An aspartate on a short helix lay at the center of the modeled site on the MYND-type domain-containing protein from Eisenbacteria bacterium, with other acidic residues and small nonpolar side chains around it. The binder was an antibody Fv. All complexes were modeled, and all outcomes were predicted from them rather than measured.

Target sequence, possibly a single domain of the protein: MADTSSWVHCAICGKSIVYGKAYYLCSVSTCNRKRLTYRFCTPDCWDAHVADKNHRNAECIEETAPPR

Starting Fv: VH: EVQLQQSGAELVKPGASVKLSCTASGFTIRYYGIHWVKQRPEQGLEWIGRIFQSPRSTKYDPKFQGKATITADTSSNTAYLQLSSLTSEDTAVYYCARGSRLEYWGQGTTLTVSS VL: DIVLTQSQKFMSTSVGDRVSVTCKASQNVKNLLAWYQQKPGQSPKALIYSASNRQSGVPDRFTGSGSGTDFTLTISNVQSEDLAEYFCQQGFSTPLTFGGGTKLEIK

Predicted structure:
């Protein structure tokens, strides 16, 4: 069984978000719902999406990716 | 009506330090990253680094590590760039900009380092 | 660091013409490429983000195209006020980096 470190991919840059590592979410509900959640690998990518969405009062939420 | 107002021109001697400011209006720096960019006529634009207040995070281009210190004061809605051990290589125009897309820019601050 | 190369340092054109400014990235930056205009004596102004999306208030004669490593800013129906320097910038990874710029002169 092959071991993979990649959980999901960043919504902005497409880079891997690694199991057990920090990743980032947006506080704005249209970007952070159970059925549609944009995940970001860095605060920089989260901040880029703020500009793309023209969010006014978005906050960056740090989370930990699930374990393998 | 997003605006970034930068502090005035500086003339300083080599070896000194300087602190440049960037005051935001039309938004709060609590929710947006503030970036600093150096411009010299023959060397173009160089990203220095950026600061976020949420999460609290500061990042630099490695070549400015030890030279530049970026801080912010949310209560005054102002970001700062401090440059230490100034040399003639630090003579430039310094811009602040909002967001990782660098979508809004301040007017720039001219720093001249002269003996 | 990701190097962005704008091979044309100077370009000359006439009002009404179509001109293209190119930018080549040293590695794949996907669509995370922006274009900026800087007029003499002014700060940079954002034109294009994510390779092809116009910033608010930018005339539609400015269009961006490309992905990966090869990008183009096209200015159609060039106007005299388009006299400026144009820079590409990548937002794929830190440090953020800029192209060397292309100065557009209007005859």
């Amino acid at each position: 069984m092959a071991d993979t470190s990649s959980w999901v991919h960043c919504a902005i840059c497409g880079k891997s978000i690694v199991y057990g590592k920090a990743y980032y979410l947006c506080s704005v509900s249209t970007c952070n719902r159970k059925r549609l959640t944009y995940r970001f690998c860095t605060p920089d990518c989260w901040d880029a999406h703020v500009a793309d969405k023209n969010h006014r009062n978005a906050e960056c939420i740090e989370e930990t990716a699930p374990p393998r | 009506e997003v605006q970034l107002q930068q502090s005035g021109a500086e003339l300083v001697k080599p070896g000194a330090s300087v602190k440049l400011s960037c005051t935001a209006s039309g938004f709060t720096i609590r929710y947006y990253g503030i970036h600093w960019v150096k411009q010299r006529p023959e060397q173009g634009l160089e990203w220095i680094g950026r600061i976020f207040q949420s999460p609290r995070s500061t990042k630099y281009d490695p070549k400015f590590q030890g030279k530049a210190t970026i801080t912010a004061d949310t209560s005054s809605n102002t970001a700062y760039l401090q440059l230490s051990s100034l040399t003639s290589e630090d003579t430039a125009v310094y811009y602040c900009a909002r967001g990782s897309r660098l979508e809004y820019w301040g007017q720039g601050t001219t720093l001249t380092v002269s003996s | 660091d990701i190097v962005l190369t704008q091979s044309q340092k100077f370009m000359s054109t006439s009002v009404g013409d179509r001109v293209s400014v190119t930018c080549k990235a040293s590695q794949n930056v996907k669509n995370l490429l922006a274009w900026y205009q800087q007029k003499p004596g002014q700060s940079p102004k954002a034109l294009i983000y994510s390779a092809s999306n116009r910033q608010s208030g930018v005339p539609d004669r400015f269009t961006g195209s490309g992905s990966g490593t090869d990008f183009t800013l096209t200015i159609s129906n060039v106007q005299s006020e388009d006299l400026a320097e144009y820079f590409c910038q990548q937002g794929f990874s830190t440090p953020l980096t800029f192209g060397g710029g292309t100065k557009l002169e209007i005859k």

Binder residues are marked heavy or light and numbered sequentially along each chain. The central aspartate, target D47, was hydrogen-bonded by heavy S100 and the backbone of heavy G33. Heavy R50 and K59 formed salt bridges with target D44, as did heavy R101 with target D52, while light L32 and F92 covered target I12, C13 and K15. Each variant was made from, and compared with, the best design so far, termed the parent sequence.

Heavy Y32->G, in CDR-H1, ranked lower than the parent sequence. The tyrosine had rested against target V50 and hydrogen-bonded to the backbone of target H55, whereas glycine only grazed target W46 and D47. Heavy R101 also lost its packing against target A51. A new hydrogen bond from heavy Y31 to target E59 apparently did not make up for the missing aromatic side chain.

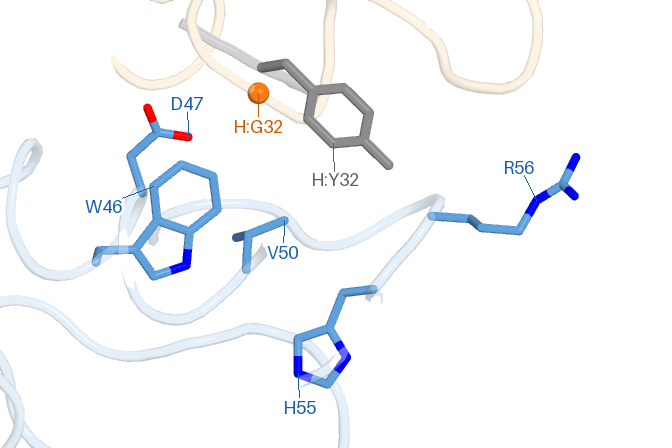
Heavy Y32->G near target V50 and H55, with the old side chain in gray, the new residue in orange and target residues in blue. Here and below, any dashes link polar atoms that lie close in one sampled model; the text counts only contacts that most of the models share.

Computed binding went down with heavy S54->F/light T94->P. In CDR-H2, phenylalanine turned a marginal contact with target C60 into packing, and heavy P55 reached target Y24; in CDR-L3, proline gave up a faint contact with target D44. Elsewhere, heavy Y31 and S100 stopped packing against target N57 and A48, respectively, and heavy Y32 lost its hydrogen bond. These losses may have outweighed the local gain, although neither substitution was tested alone.

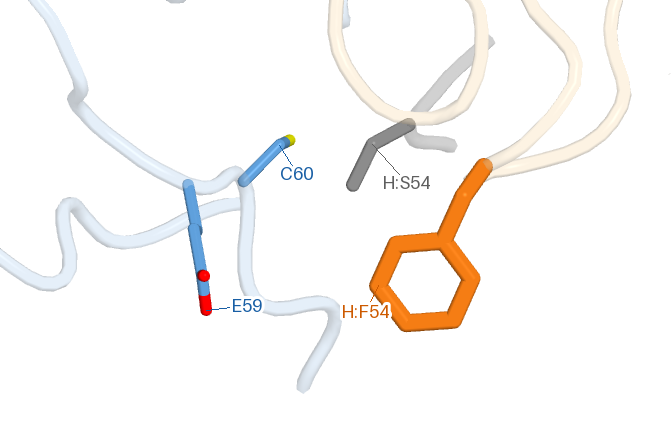
Heavy S54->F beside target E59 and C60.

Light S50->F/F92->E was a far poorer predicted binder. Light S50, in CDR-L2, had only skimmed target D52, but light F92, in CDR-L3, had lain against target C13 and K15 and made a backbone hydrogen bond to the latter. The variant could not be placed reliably on the target, so its contacts were unknown. Added bulk, the lost ring or extra negative charge facing an acidic site could each have contributed.

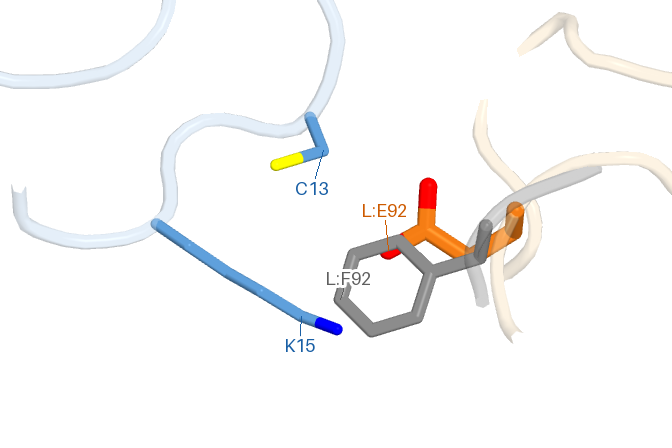
Light F92->E with target C13 and K15.

Heavy S100->R, in CDR-H3, ranked far lower. The serine had fitted closely against target D47 and A48, hydrogen-bonding to D47 and to the backbone of target D44. No dependable binding arrangement emerged with arginine. Its charge complemented the acidic helix, but it was probably too long for the space that serine had occupied.

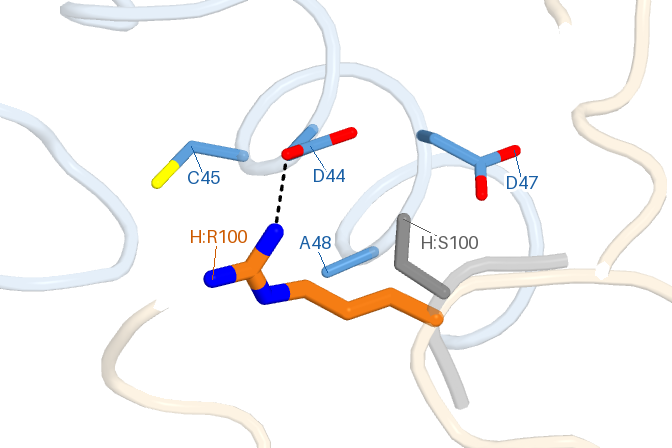
Heavy S100->R with target D44, D47 and A48.

With heavy G99->D, also in CDR-H3, computed binding fell. Glycine and aspartate alike made only glancing contact with target D47, so the contacts did not explain the result. Repulsion between neighboring carboxylates was a plausible cause.

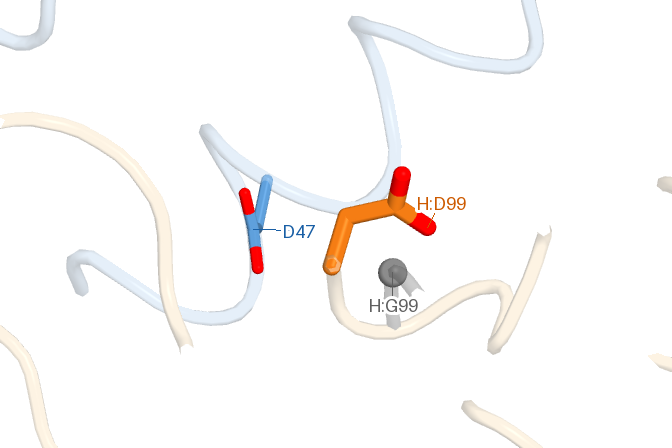
Heavy G99->D next to target D47.

The variant heavy R101->I/light Y49->R was a poorer predicted binder. The CDR-H3 arginine had packed against target A48 and A51 while pairing with target D52, and isoleucine kept no consistent contact. Light R49, in the framework, took over the salt bridge to D52, against which the tyrosine had rested. Heavy Y31 also lost its packing with target N57, and heavy Y32 and S100 lost hydrogen bonds to target H55 and D47, respectively. Supplying the charge from another position thus seemed insufficient to preserve the fit.

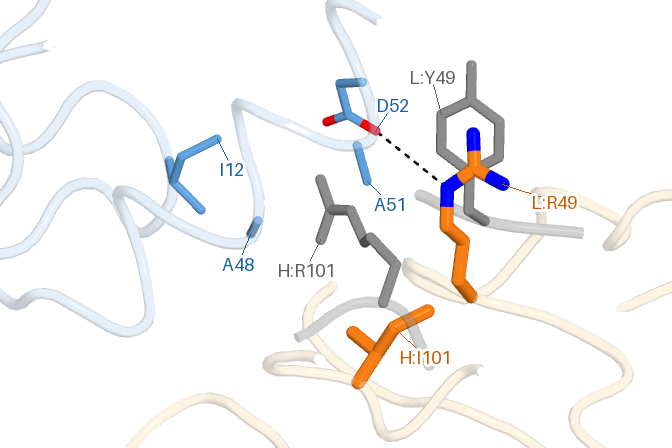
Heavy R101->I/light Y49->R around target A48, A51 and D52.

Light F92->L ranked below the parent sequence. Leucine stayed against target C13 but lost both the packing and the backbone hydrogen bond with target K15. Hydrophobicity alone appeared inadequate here, perhaps because a broad ring could lie along the lysine and hold the CDR-L3 backbone in place.

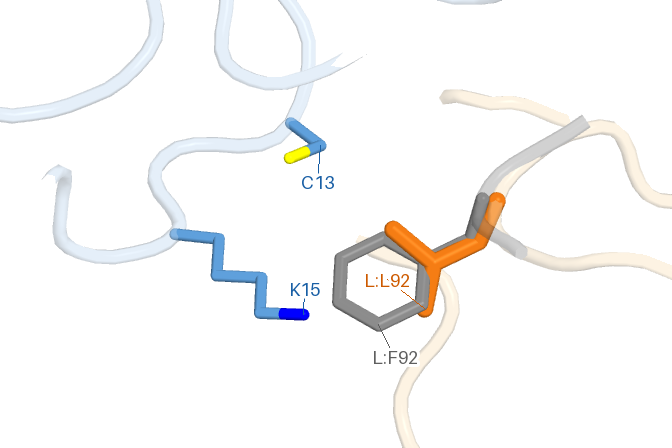
Light F92->L beside target C13 and K15.

Computed binding dropped sharply with heavy H35->R, in CDR-H1. Histidine had scarcely reached target D47, whereas arginine formed salt bridges with target D44 and D47, and heavy S100 gained a hydrogen bond to the backbone of target A48. However, D47 lost its hydrogen bond to the heavy G33 backbone, along with the packing and side-chain hydrogen bond of heavy S100. The arginine probably displaced a closely fitted polar network worth more than the new charge pairs.

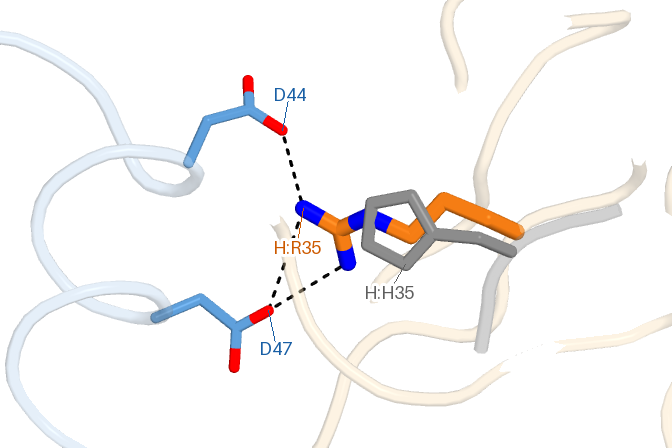
Heavy H35->R with target D44 and D47.

Heavy G99->S ranked higher and became the parent sequence. Serine only brushed target D47 and A51, but heavy Y32 gained packing against target A51 and H55, while heavy S100 ceased to pack against D47. The benefit therefore seemed indirect: a small, neutral side chain may have steadied CDR-H3 and settled heavy Y32, without the charge that aspartate had brought to this position.

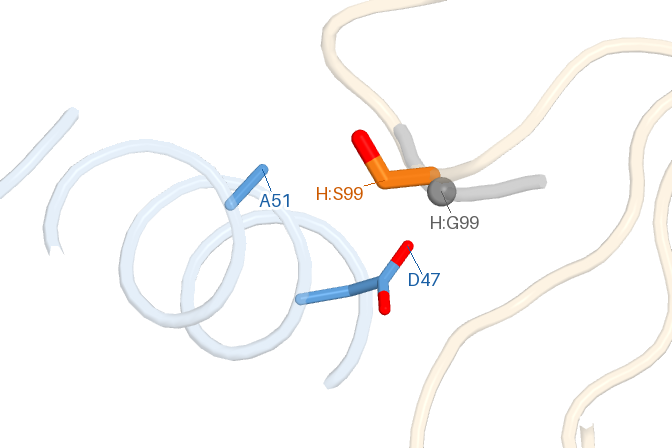
Heavy G99->S near target D47 and A51.

Heavy R30->K, in CDR-H1, left computed binding essentially unchanged and was not kept. Arginine had formed a salt bridge with target E59, and lysine made no lasting contact. That pairing apparently contributed little, as is common for salt bridges that must compete with water.

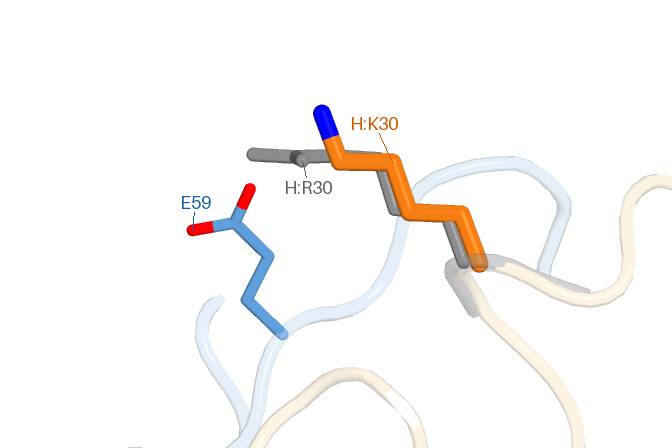
Heavy R30->K with target E59.

The substitution heavy S54->N ranked about level with the parent sequence, which was retained. Asparagine, like serine, sat at the limit of contact with target W46, E59 and C60. One modest polar side chain seemed to serve as well as the other.

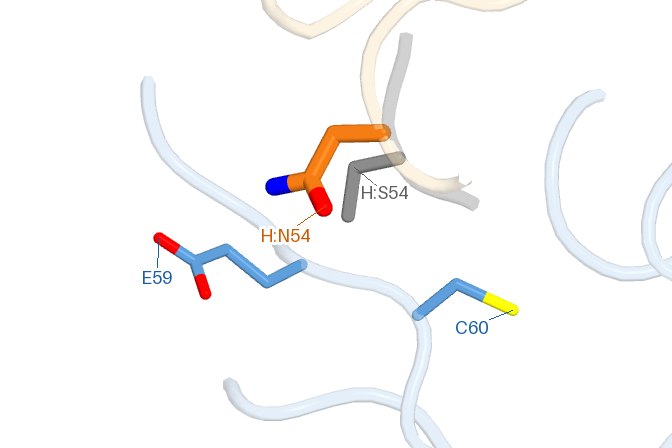
Heavy S54->N next to target E59 and C60.

Heavy E103->F/light F92->Y was a much poorer predicted binder. The CDR-H3 glutamate had just reached target A51, and phenylalanine made no stable contact. Light Y92 still lay against target C13 and K15 but lacked the backbone hydrogen bond. Heavy Y32 lost its packing against target A51 and H55, as did heavy P55 against target P43. The glutamate may have supported the heavy-chain loops, but its effect could not be separated from that of the tyrosine.

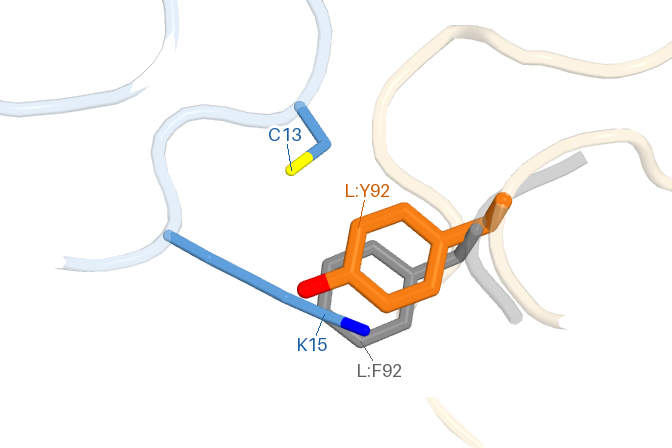
Light F92->Y with target C13 and K15.

For heavy S54->G/E103->S, computed binding went down steeply. Neither new residue kept the slight target contacts of its predecessor, and the Fv shifted on the site. Heavy F52 met target W46, and heavy S99 and light S50 gained hydrogen bonds to target D47 and D52, respectively, but heavy Y32 lost its packing against target V50 and A51 and its bond to the target H55 backbone. Both variants lacking heavy E103 thus disturbed heavy Y32, suggesting a structural role for the glutamate, although a more flexible CDR-H2 could also have mattered here.

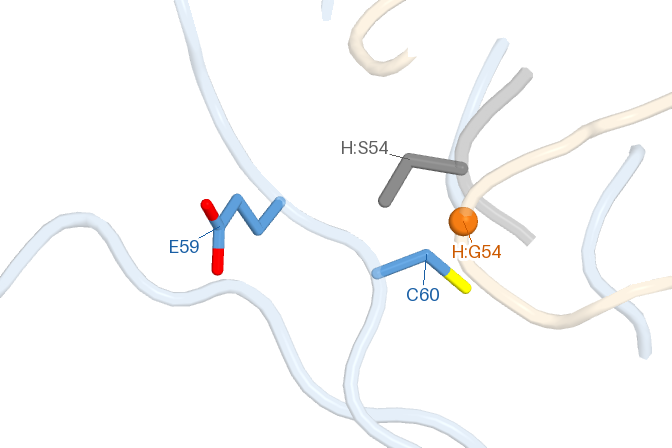
Heavy S54->G near target E59 and C60.

Heavy Y31->F/F52->Q made no appreciable difference to the ranking and was not carried forward. In CDR-H1, phenylalanine kept the packing against target N57 and E59 and added target R56, suggesting that the hydroxyl was dispensable. In CDR-H2, glutamine stayed against target P43 and hydrogen-bonded to its backbone, but gave up the ring's contacts with target D44 and D47. The substitutions may each have been neutral or may have offset one another.

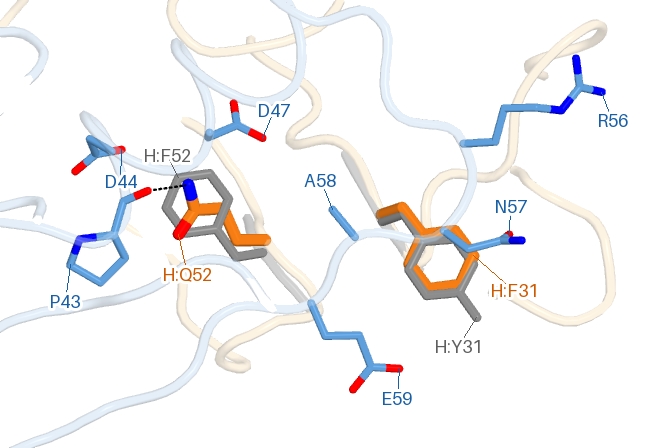
Heavy Y31->F/F52->Q with target P43, D44, D47, R56, N57 and E59.

Heavy F52->I/P55->F was a better predicted binder and replaced the parent sequence. Isoleucine remained against target P43 and exchanged contacts with the acidic target D44 and D47 for packing against target W46. Phenylalanine kept the proline's contacts with target P43 and C60 and extended to target Y24 and E62. Together, these CDR-H2 substitutions probably matched the largely nonpolar patch more fully, though neither could be credited alone.

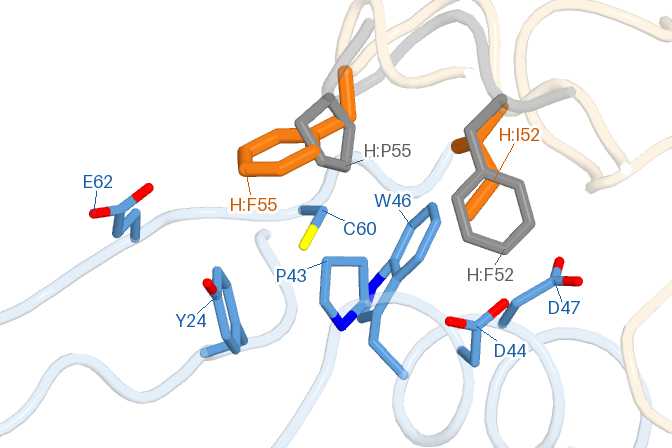
Heavy F52->I/P55->F among target Y24, P43, W46, C60 and E62.

The best design overall carried heavy F52->I/P55->F/G99->S and an unchanged light chain. It ranked far higher than the starting Fv, and its interface was predicted with confidence.

Final Fv: VH: EVQLQQSGAELVKPGASVKLSCTASGFTIRYYGIHWVKQRPEQGLEWIGRIIQSFRSTKYDPKFQGKATITADTSSNTAYLQLSSLTSEDTAVYYCARSSRLEYWGQGTTLTVSS VL: DIVLTQSQKFMSTSVGDRVSVTCKASQNVKNLLAWYQQKPGQSPKALIYSASNRQSGVPDRFTGSGSGTDFTLTISNVQSEDLAEYFCQQGFSTPLTFGGGTKLEIK

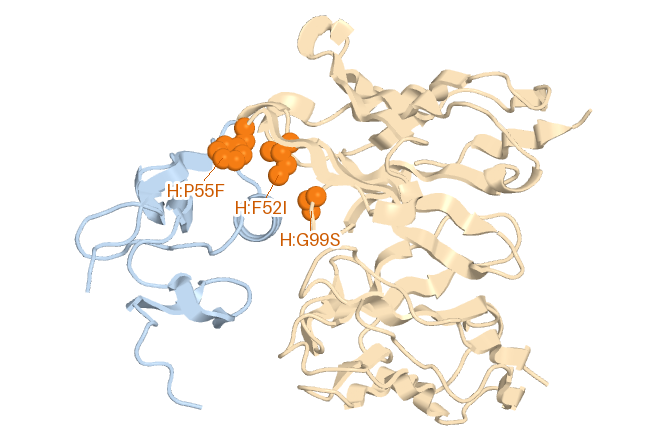
The whole final complex, with the target in pale blue, the binder in pale orange and the side chains that differ from the start as orange spheres.

Taken together, the predictions favored small, neutral residues around target D47: heavy G33 and S100 for hydrogen bonding, and serine at heavy position 99. Positive charge suited the flanking aspartates, with heavy R50 and K59 at target D44 and heavy R101 at target D52. Aromatic side chains were preferred at heavy Y32, against target V50, A51 and the H55 backbone, and at light F92, against target K15. Heavy I52 and F55 were favored as a pair over the patch around target Y24, P43, W46 and C60, while heavy Y31 and light L32 completed the packing on the target's loops. The salt bridge from heavy R30 appeared dispensable.

The predictions disfavored arginine at heavy position 35 or 100, aspartate at heavy position 99 and removal of the ring from heavy Y32 or light F92. On the evidence of paired substitutions only, they also argued against replacing heavy R101 or E103, or putting phenylalanine or glycine at heavy position 54. Despite the acidity of the site, they favored extending nonpolar packing and preserving the hydrogen bonds to target D47 over adding salt bridges at its center.